# Mutating a minibinder against NADH-quinone oxidoreductase subunit E

Target, NADH-quinone oxidoreductase subunit E from Enterobacterales: MNNNKSKFILSKIEEKEINTEKTHYLNSKAASIEALKIIQKHRGWIEDDAIYAIANLLNVTPNEIESIATFYSQIYRKPVGLNIIKYCDSMVCYINGYKSVELEIKNLLKITTGETTKDNKFTLLNTCCLGNCDKAPTIMINDDTYHHITPINIKNILEKY

Starting binder, 74 residues: SEREKRELVRRFREIERRYRREQRRIFERFIEAVERGDRREIEEVKRMKREAVRRFRRINRYYMRKFIEVERRN

Predicted starting complex, target first:
């Protein structure tokens, strides 16, 4: 990181989209979740300066926006890849062989849990429960849910992204 | 035994169902608190989520360990 950091400025498109969402609520504070989603859609994740920019636009404190961002698990507060892989590590998934799937994903992508591939294509995360115990092992990639995952079929699935 | 393994899975699935219901209730309270701008409620709900996640993780580890122990006895 050099010493000349550019000031974070919301784009006109980002401002327009957030201001449109504000009109859906009586209190602009209620638009905080949507504002975070809008910025993440455009930027990939929510940096500190984005928190301040949203707080200023919605006339709320940065602490309030930070509290919302850290609660909502689909808001990422550190750099993440284009595609987010979430695998289930529950006991039911363990019984159904998620460890071999987890290992294959790590081998194919050359990363471990919490890491992003060097080409920024994938980030690998674990989660406690995806709610699909009868179809385990289950993974999510972004908003897509895949069931009955094996070391063989996971390769084909990842190739789609 | 296979009976022991089935009982562990049954118990864990019940705990998992309770955990999912708790997470839904926590999420609903969070959304309502954000819409009202209720800062104290937002922080309380965040604390509840952290505690629920920690508790479920401990239970998950316990049941995985117990399942492995039963497998090893046979």
């Amino acid at each position: 990181m050099n010493n000349n950091k550019s000031k974070f400025i919301l784009s006109k498109i980002e401002e327009k989209e957030i201001n449109t969402e504000k009109t859906h609520y009586l209190n602009s504070k209620a638009a905080s979740i949507e504002a975070l989603k809008i910025i993440q859609k455009h930027r990939g994740w929510i940096e500190d300066d984005a928190i301040y920019a949203i707080a200023n636009l919605l006339n709320v404190t940065p602490n309030e926006i930070e509290s919302i961002a850290t609660f909502y698990s689909q808001i990422y507060r550190k750099p993440v890849g284009l595609n987010i892989i979430k695998y289930c590590d529950s006991m039911v998934c363990y019984i159904n062989g998620y460890k071999s799937v987890e290992l294959e994903i790590k081998n194919l992508l050359k990363i471990t849990t919490g890491e992003t591939t060097k080409d920024n294509k994938f980030t690998l995360l674990n989660t406690c429960c995806l709610g699909n115990c009868d179809k385990a092992p289950t993974i999510m990639i972004n908003d897509d849910t895949y069931h009955h995952i094996t070391p063989i079929n996971i390769k084909n699935i990842l190739e789609k992204y | 035994s296979e009976r022991e393994k089935r009982e562990l899975v049954r118990r864990f699935r019940e705990i998992e169902r309770r955990y999912r219901r708790e997470q839904r209730r926590i999420f609903e309270r969070f959304i309502e608190a954000v819409e009202r701008g209720d800062r104290r409620e937002i922080e309380e709900v965040k604390r509840m989520k952290r505690e629920a996640v920690r508790r479920f993780r401990r239970i998950n580890r316990y049941y995985m360990r117990k399942f492995i122990e039963v497998e090893r006895r046979n």

The binder's two helices span two target patches. One includes Glu64, Ser67, Ile68, Phe71 and Tyr72. The other combines helical Met91, Val92, Tyr94 and Ile95 with loop residues Ser90, Cys128, Cys129 and Cys133.

All structures and binding effects here are computed predictions, not measurements. Each mutant is compared with the template, the best design so far.

## Glu16Leu, Val53Phe and Met64Ala

In the model, do these mutations tighten or loosen the complex?

Prediction: They loosen it, so the starting design remains the template.

Binder Glu16 lies against target Cys129 and Cys133, binder Met64 against target Met91 and Tyr94, and binder Val53 has no steady partner. The mutant cannot be placed reliably. Losing nonpolar bulk at position 64 may contribute, but no mutation is isolated.

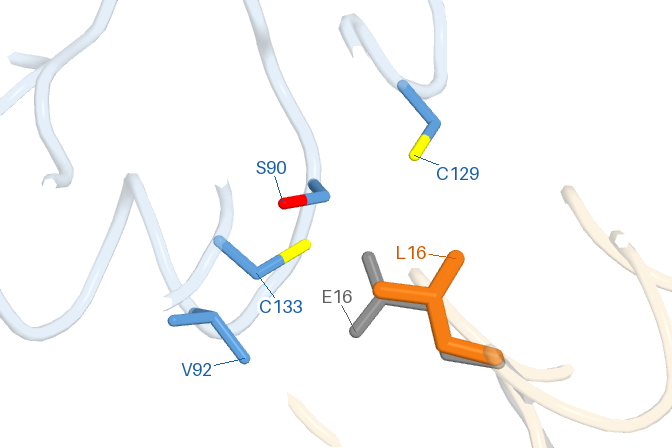
Glu16Leu, with the old side chain gray, the new one orange, and target Ser90, Val92, Cys129 and Cys133 blue. The close-ups each come from a single predicted structure, whose polar contacts are dashed; a bond that most other predictions lack is treated as absent in the text.

## Arg20Ile, Arg39Glu and Ile68Phe

Say we engineer these into the binder. Gain, loss or no real change in predicted binding?

Prediction: No real change. The template stays.

Binder position 20 still meets target Cys129 and Gly131, and binder position 68 still meets target Tyr94. The new Glu39 puts a negative charge near target Glu64, so any repulsion seems small or offset.

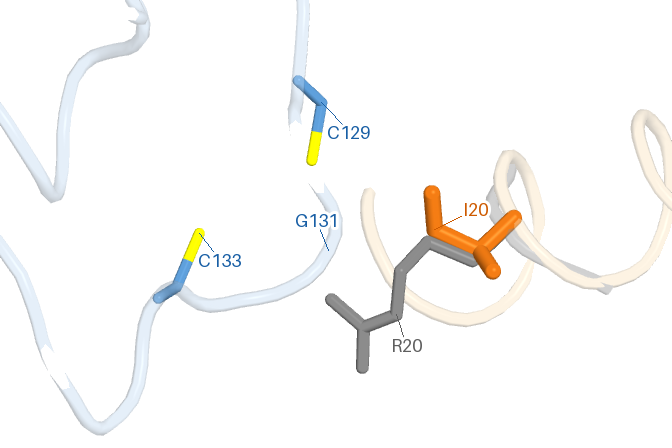
Arg20Ile with target Cys129, Gly131 and Cys133.

## Glu35Phe

Does the Glu35Phe mutant gain or lose computed affinity?

Prediction: Neither; affinity is about the same, and the mutation is dropped.

This first-helix position trades target Ala30 for packing and a backbone hydrogen bond with target Asn27. Binder Lys46 shifts its packing from target Ser67 to Thr70. The exchanges appear to balance.

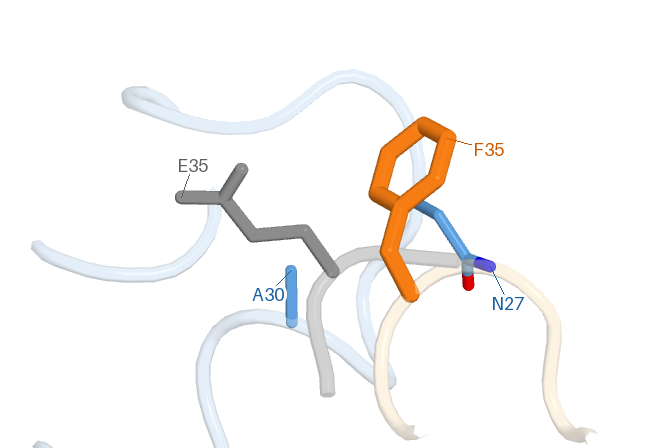
Glu35Phe with target Asn27 and Ala30.

## Phe12Leu, Glu16Gln and Asn60Pro

What verdict does the model give this trio?

Prediction: Strongly unfavourable; binding falls sharply. The template stays.

Binder Phe12 covers target Ser90, Met91 and Val92, binder Glu16 meets the cysteine loop, and binder Asn60 hydrogen-bonds to the target backbone at Asp89 and Met91. No dependable pose emerges for the mutant. Proline cannot donate those bonds and may distort the second helix, though the other mutations could also matter.

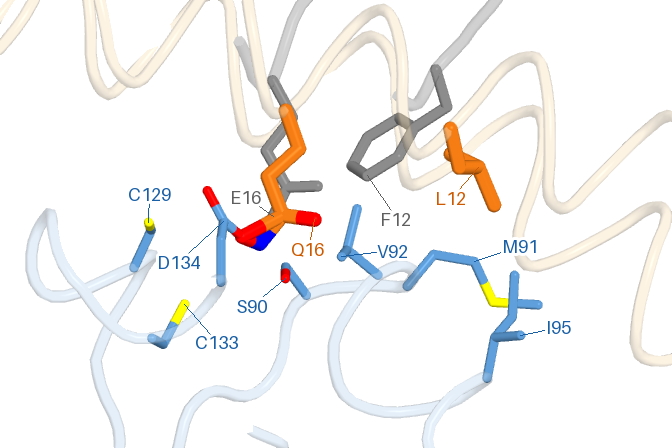
Glu16Gln and Phe12Leu with target Ser90, Met91, Val92, Cys129 and Cys133.

## Arg36Lys, Lys49Met and Phe56Trp

Could these mutations give the binder a tighter modelled hold?

Prediction: No, a looser hold. None is kept.

Binder Arg36 grazes target Asn27, binder Lys49 packs against target Phe71 and hydrogen-bonds to its backbone, and binder Phe56 rests on target Cys128. The mutant's placement is uncertain. Methionine's inability to make that bond is one possible cause, and crowding by tryptophan is another.

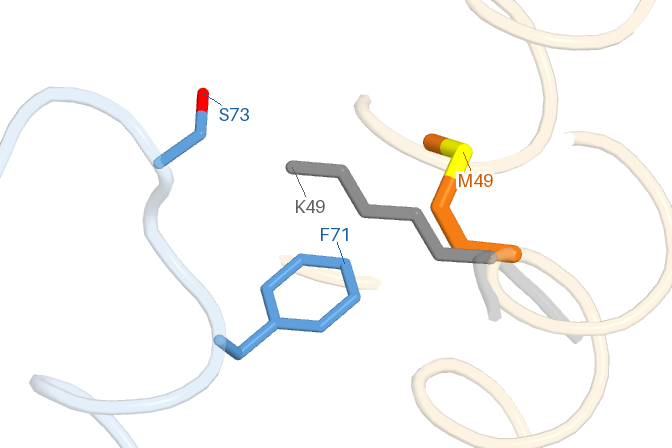
Lys49Met with target Phe71 and Ser73.

## Phe30Tyr

Before Phe30Tyr goes on the order sheet, is it expected to hurt binding?

Prediction: Yes, binding suffers. The template stays.

Binder Phe30, on the first helix, sits against target Ile68 and Phe71. Tyrosine adds only a hydroxyl, which may be too polar or bulky for this greasy patch. The mutant has no trustworthy pose to confirm that.

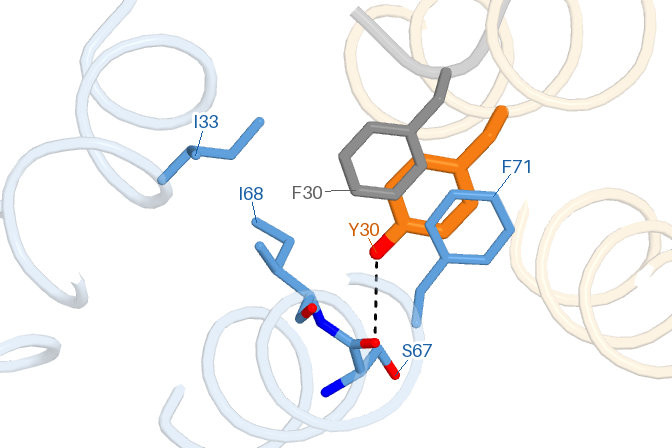
Phe30Tyr with target Ile33, Ser67, Ile68 and Phe71.

## Arg13Leu, Glu35Met and Tyr63His

Do these mutations tighten or loosen the modelled complex?

Prediction: Neither; it is essentially unchanged, and the template stays.

Binder Leu13 settles against target Val92, which arginine only brushes. Binder Met35 keeps target Ala30 and adds Asn27, while binder His63 retains target Met91. The extra packing brings no evident benefit.

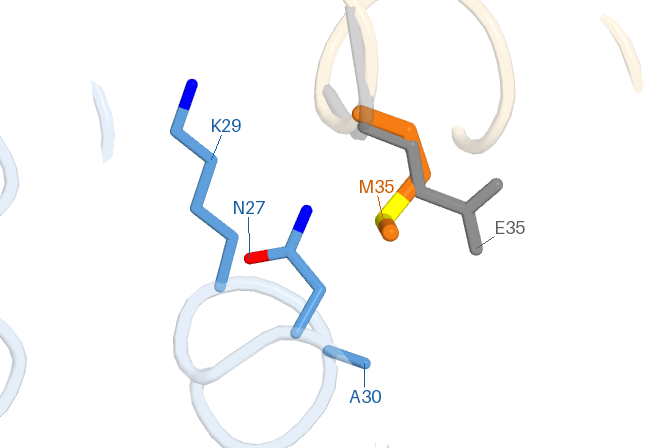
Glu35Met with target Asn27, Lys29 and Ala30, the old binder overlaid on the new pose.

## Val9Ile, Glu16His and Phe67Ala

Suppose we build these in. Does predicted binding show a gain, a loss or no real change?

Prediction: No real change. None carries forward.

Binder Ile9 meets target Met91 and Ile95 more fully than valine, perhaps compensating for the smaller binder Ala67, which still touches both. Binder His16 keeps target Cys129 but loses Cys133, and binder Val45 leaves target Phe71.

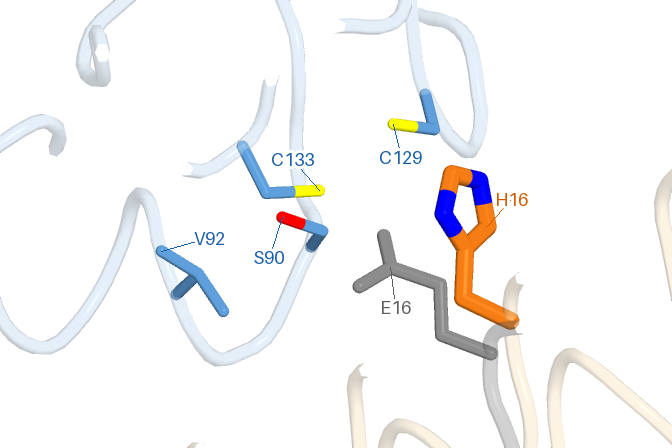
Glu16His with target Ser90, Val92, Cys129 and Cys133.

## Met64Ile

Does the Met64Ile mutant gain or lose predicted affinity?

Prediction: It gains affinity and becomes the template.

Both side chains at this second-helix position lie against target Met91 and Tyr94, so the contacts alone do not explain the gain. Branched, less flexible isoleucine may fit this nonpolar surface while giving up less freedom of movement.

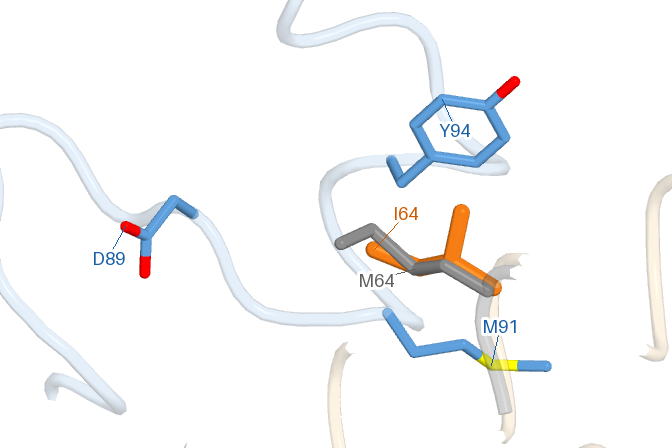
Met64Ile with target Asp89, Met91 and Tyr94.

## Glu16Leu, Phe30Met and Arg39Leu

What is the computed verdict on this combination?

Prediction: Strongly favourable; binding rises greatly. All three join the template.

Binder Leu16 reaches target Cys129 and Cys133, where the template's glutamate meets only Cys129. Binder Met30 keeps target Phe71 and Tyr72 but loses Ile68. Binder Arg39 leans on target Glu64, whereas leucine merely skims that area. Binder Val9, Phe27 and Ile42 gain contacts with target Ile95, Phe71 and Glu64, respectively.

Removing two charges may make the interface easier to bury, but credit belongs to the set. Glu16Leu also appears in the first mutant, so a losing combination need not condemn each member.

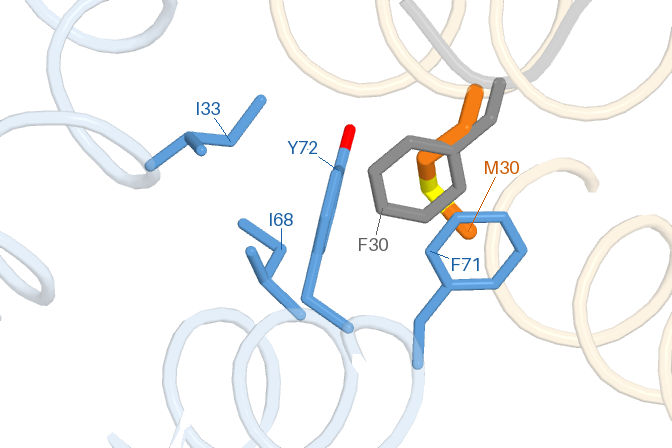
Phe30Met with target Ile33, Ile68, Phe71 and Tyr72.

## Phe27His, Ile42Met and Phe67Trp

Could these mutations tighten the binder's predicted hold?

Prediction: Yes, a tighter hold. This mutant becomes the template.

Binder His27 gives up target Phe71 but stays against Tyr72 and adds a hydrogen bond to it. Binder Met42 keeps target Glu64 and trades Ser67 for Ile68. Binder Trp67 sets a larger ring on target Met91 and Ile95. Other contacts shift, with binder Met30 moving from target Tyr72 to Ile68. The new bond and nonpolar packing may both help, though their shares are unknown.

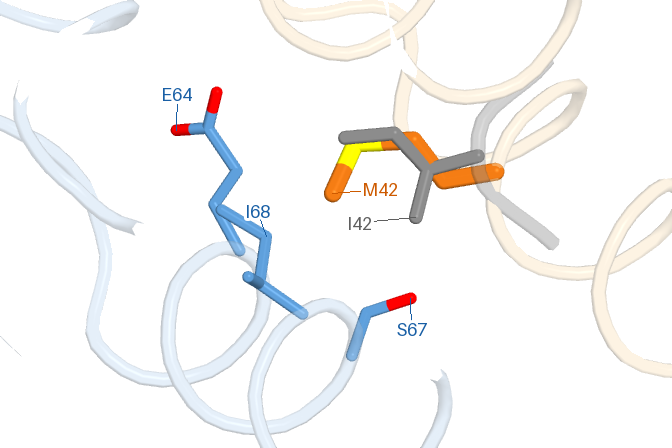
Ile42Met with target Glu64, Ser67 and Ile68.

## Arg13Leu, Asp38Ser and Tyr63His

Before we order this mutant, does the model say binding suffers?

Prediction: No, it is essentially neutral. The template stays.

Binder Leu13, like arginine, only grazes target Val92, and binder loop position 38 has no steady partner either way. Binder His63 keeps target Met91. Binder Leu39 and Met42 lose target Glu64 and Ile68, respectively, at little apparent cost.

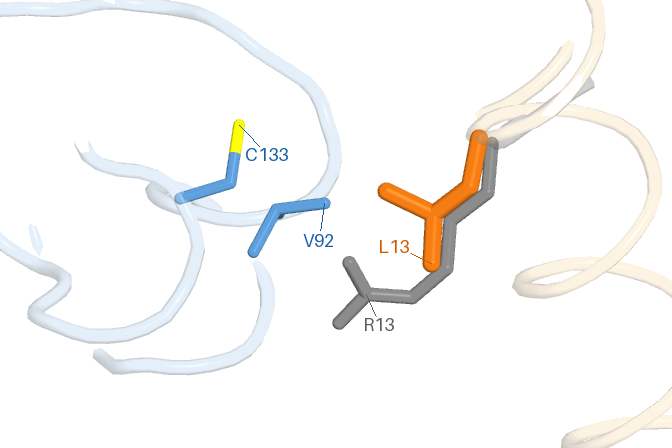
Arg13Leu with target Val92 and Cys133.

## Arg18Glu, Arg20His and Tyr63His

In the model, does this set tighten or loosen the complex?

Prediction: Neither, so it is set aside.

The charge reversal at binder position 18 lies outside the interface. Binder His20 rests on target Cys129, which arginine only skims, and binder His63 again keeps target Met91. Binder Leu39 loses target Glu64. These positions appear tolerant.

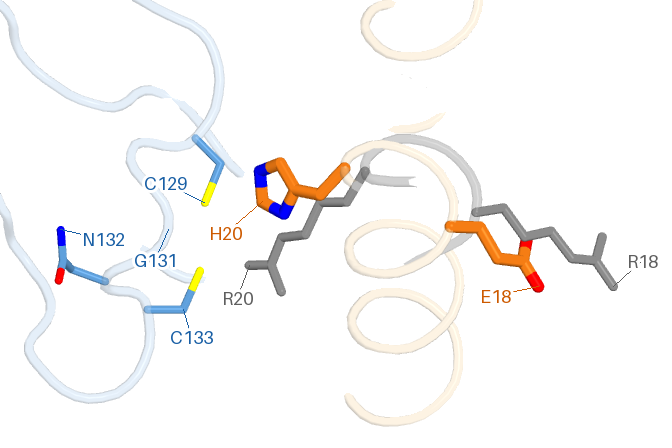
Arg20His and Arg18Glu with target Cys129, Gly131, Asn132 and Cys133.

## Phe12Gln

Say we introduce Phe12Gln. Gain, loss or no real change in computed binding?

Prediction: A large loss. The template keeps Phe12.

Glutamine at this first-helix position still reaches target Met91 and Val92 but loses Ser90, and binder Met30 loses target Ile68. A flexible, polar amide probably cannot replace a broad ring on this largely nonpolar surface.

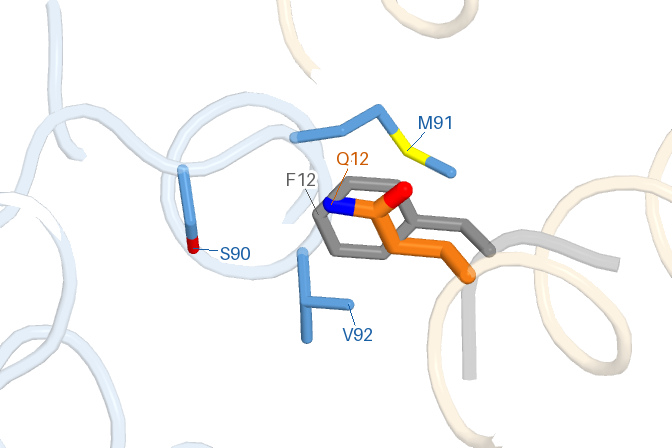
Phe12Gln with target Ser90, Met91 and Val92.

## Glu2Thr, Arg20Met and Val70Leu

Does this mutant gain or lose modelled affinity?

Prediction: Neither; affinity stays similar, and the template stands.

Binder positions 2 and 70 have no steady target contact before or after. Binder Met20, like arginine, only brushes target Cys129 and Gly131. Binder Leu8 and Arg13 pick up target Met91 and Val92, respectively, to no clear effect.

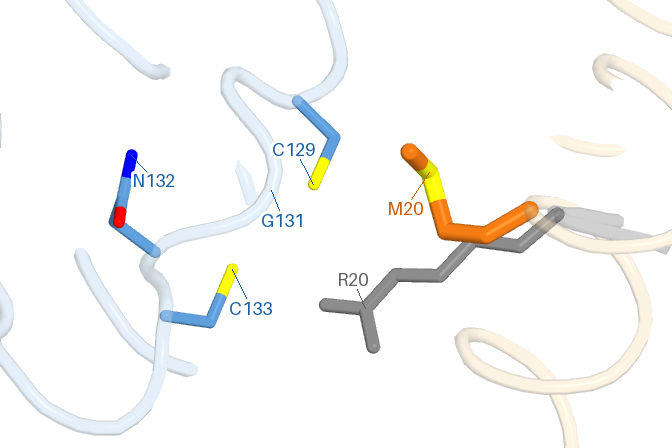
Arg20Met with target Cys129, Gly131, Asn132 and Cys133.

## Phe12Lys, Leu39Ile and Lys49Arg

What verdict do these mutations earn in the model?

Prediction: Strongly unfavourable; binding drops steeply. None is kept.

In the template, Phe12 covers target Ser90 to Val92, Leu39 meets target Asn63 and Glu64, and Lys49 bonds to the backbone of target Phe71. The mutant finds no reliable placement. A charge at position 12 is the likeliest cause, given Phe12Gln, but it is not tested alone.

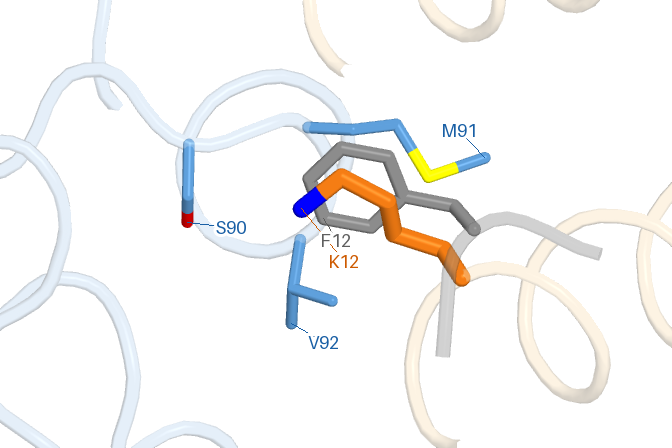
Phe12Lys with target Ser90, Met91 and Val92.

## Glu35Met

Could Glu35Met give a tighter predicted hold?

Prediction: No, the hold stays similar. The template keeps Glu35.

Methionine preserves the backbone hydrogen bond to target Asn27 and adds packing against target Asn27 and Ala30. As with phenylalanine here, extra nonpolar surface seems to count for little.

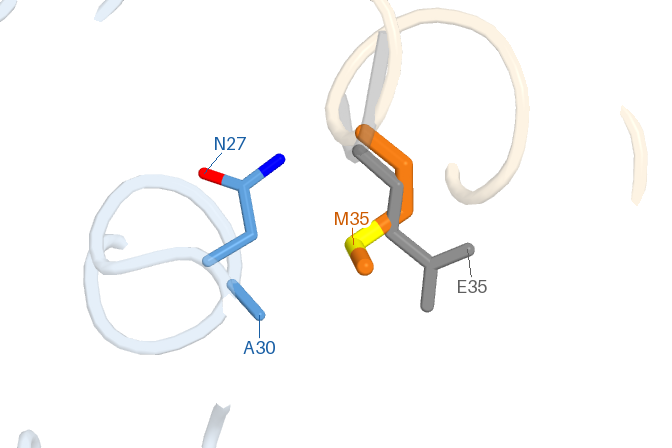
Glu35Met with target Asn27 and Ala30.

## The resulting design

Best design overall: SEREKRELVRRFREILRRYRREQRRIHERMIEAVERGDLREMEEVKRMKREAVRRFRRINRYYIRKWIEVERRN

It carries Glu16Leu, Phe27His, Phe30Met, Arg39Leu, Ile42Met, Met64Ile and Phe67Trp. Its interface is modelled with confidence, and it is predicted to bind far better than the start.

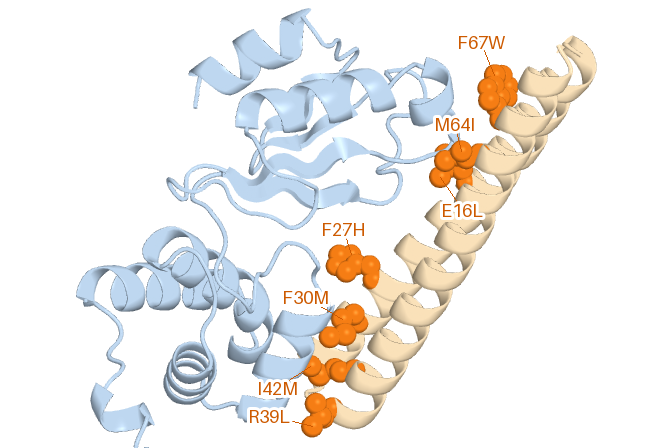
The final complex, with the target pale blue, the binder pale orange and side chains that differ from the start as orange spheres.

## What this target wants from a binder

Around target Met91, Val92, Tyr94 and Ile95, the predictions favor nonpolar cover from binder Phe12, Ile64 and Trp67, with binder Leu16 on the nearby cysteine loop. Around target Ile68, Phe71 and Tyr72, they favor binder Met30 and Met42 for packing and His27 for a hydrogen bond, with uncharged binder Leu39 beside target Glu64. Single mutations support Phe12 and Ile64, while the other choices are supported only in groups.

The predictions also favor keeping binder Lys49 and Asn60, which hydrogen-bond to the target backbone, although both are changed only alongside other residues. Binder positions 13, 20, 35 and 63 tolerate the replacements tried without a predicted gain. The changes to avoid are a polar or charged residue at binder position 12, tyrosine at 30 and, less certainly, proline at 60 or alanine at 64.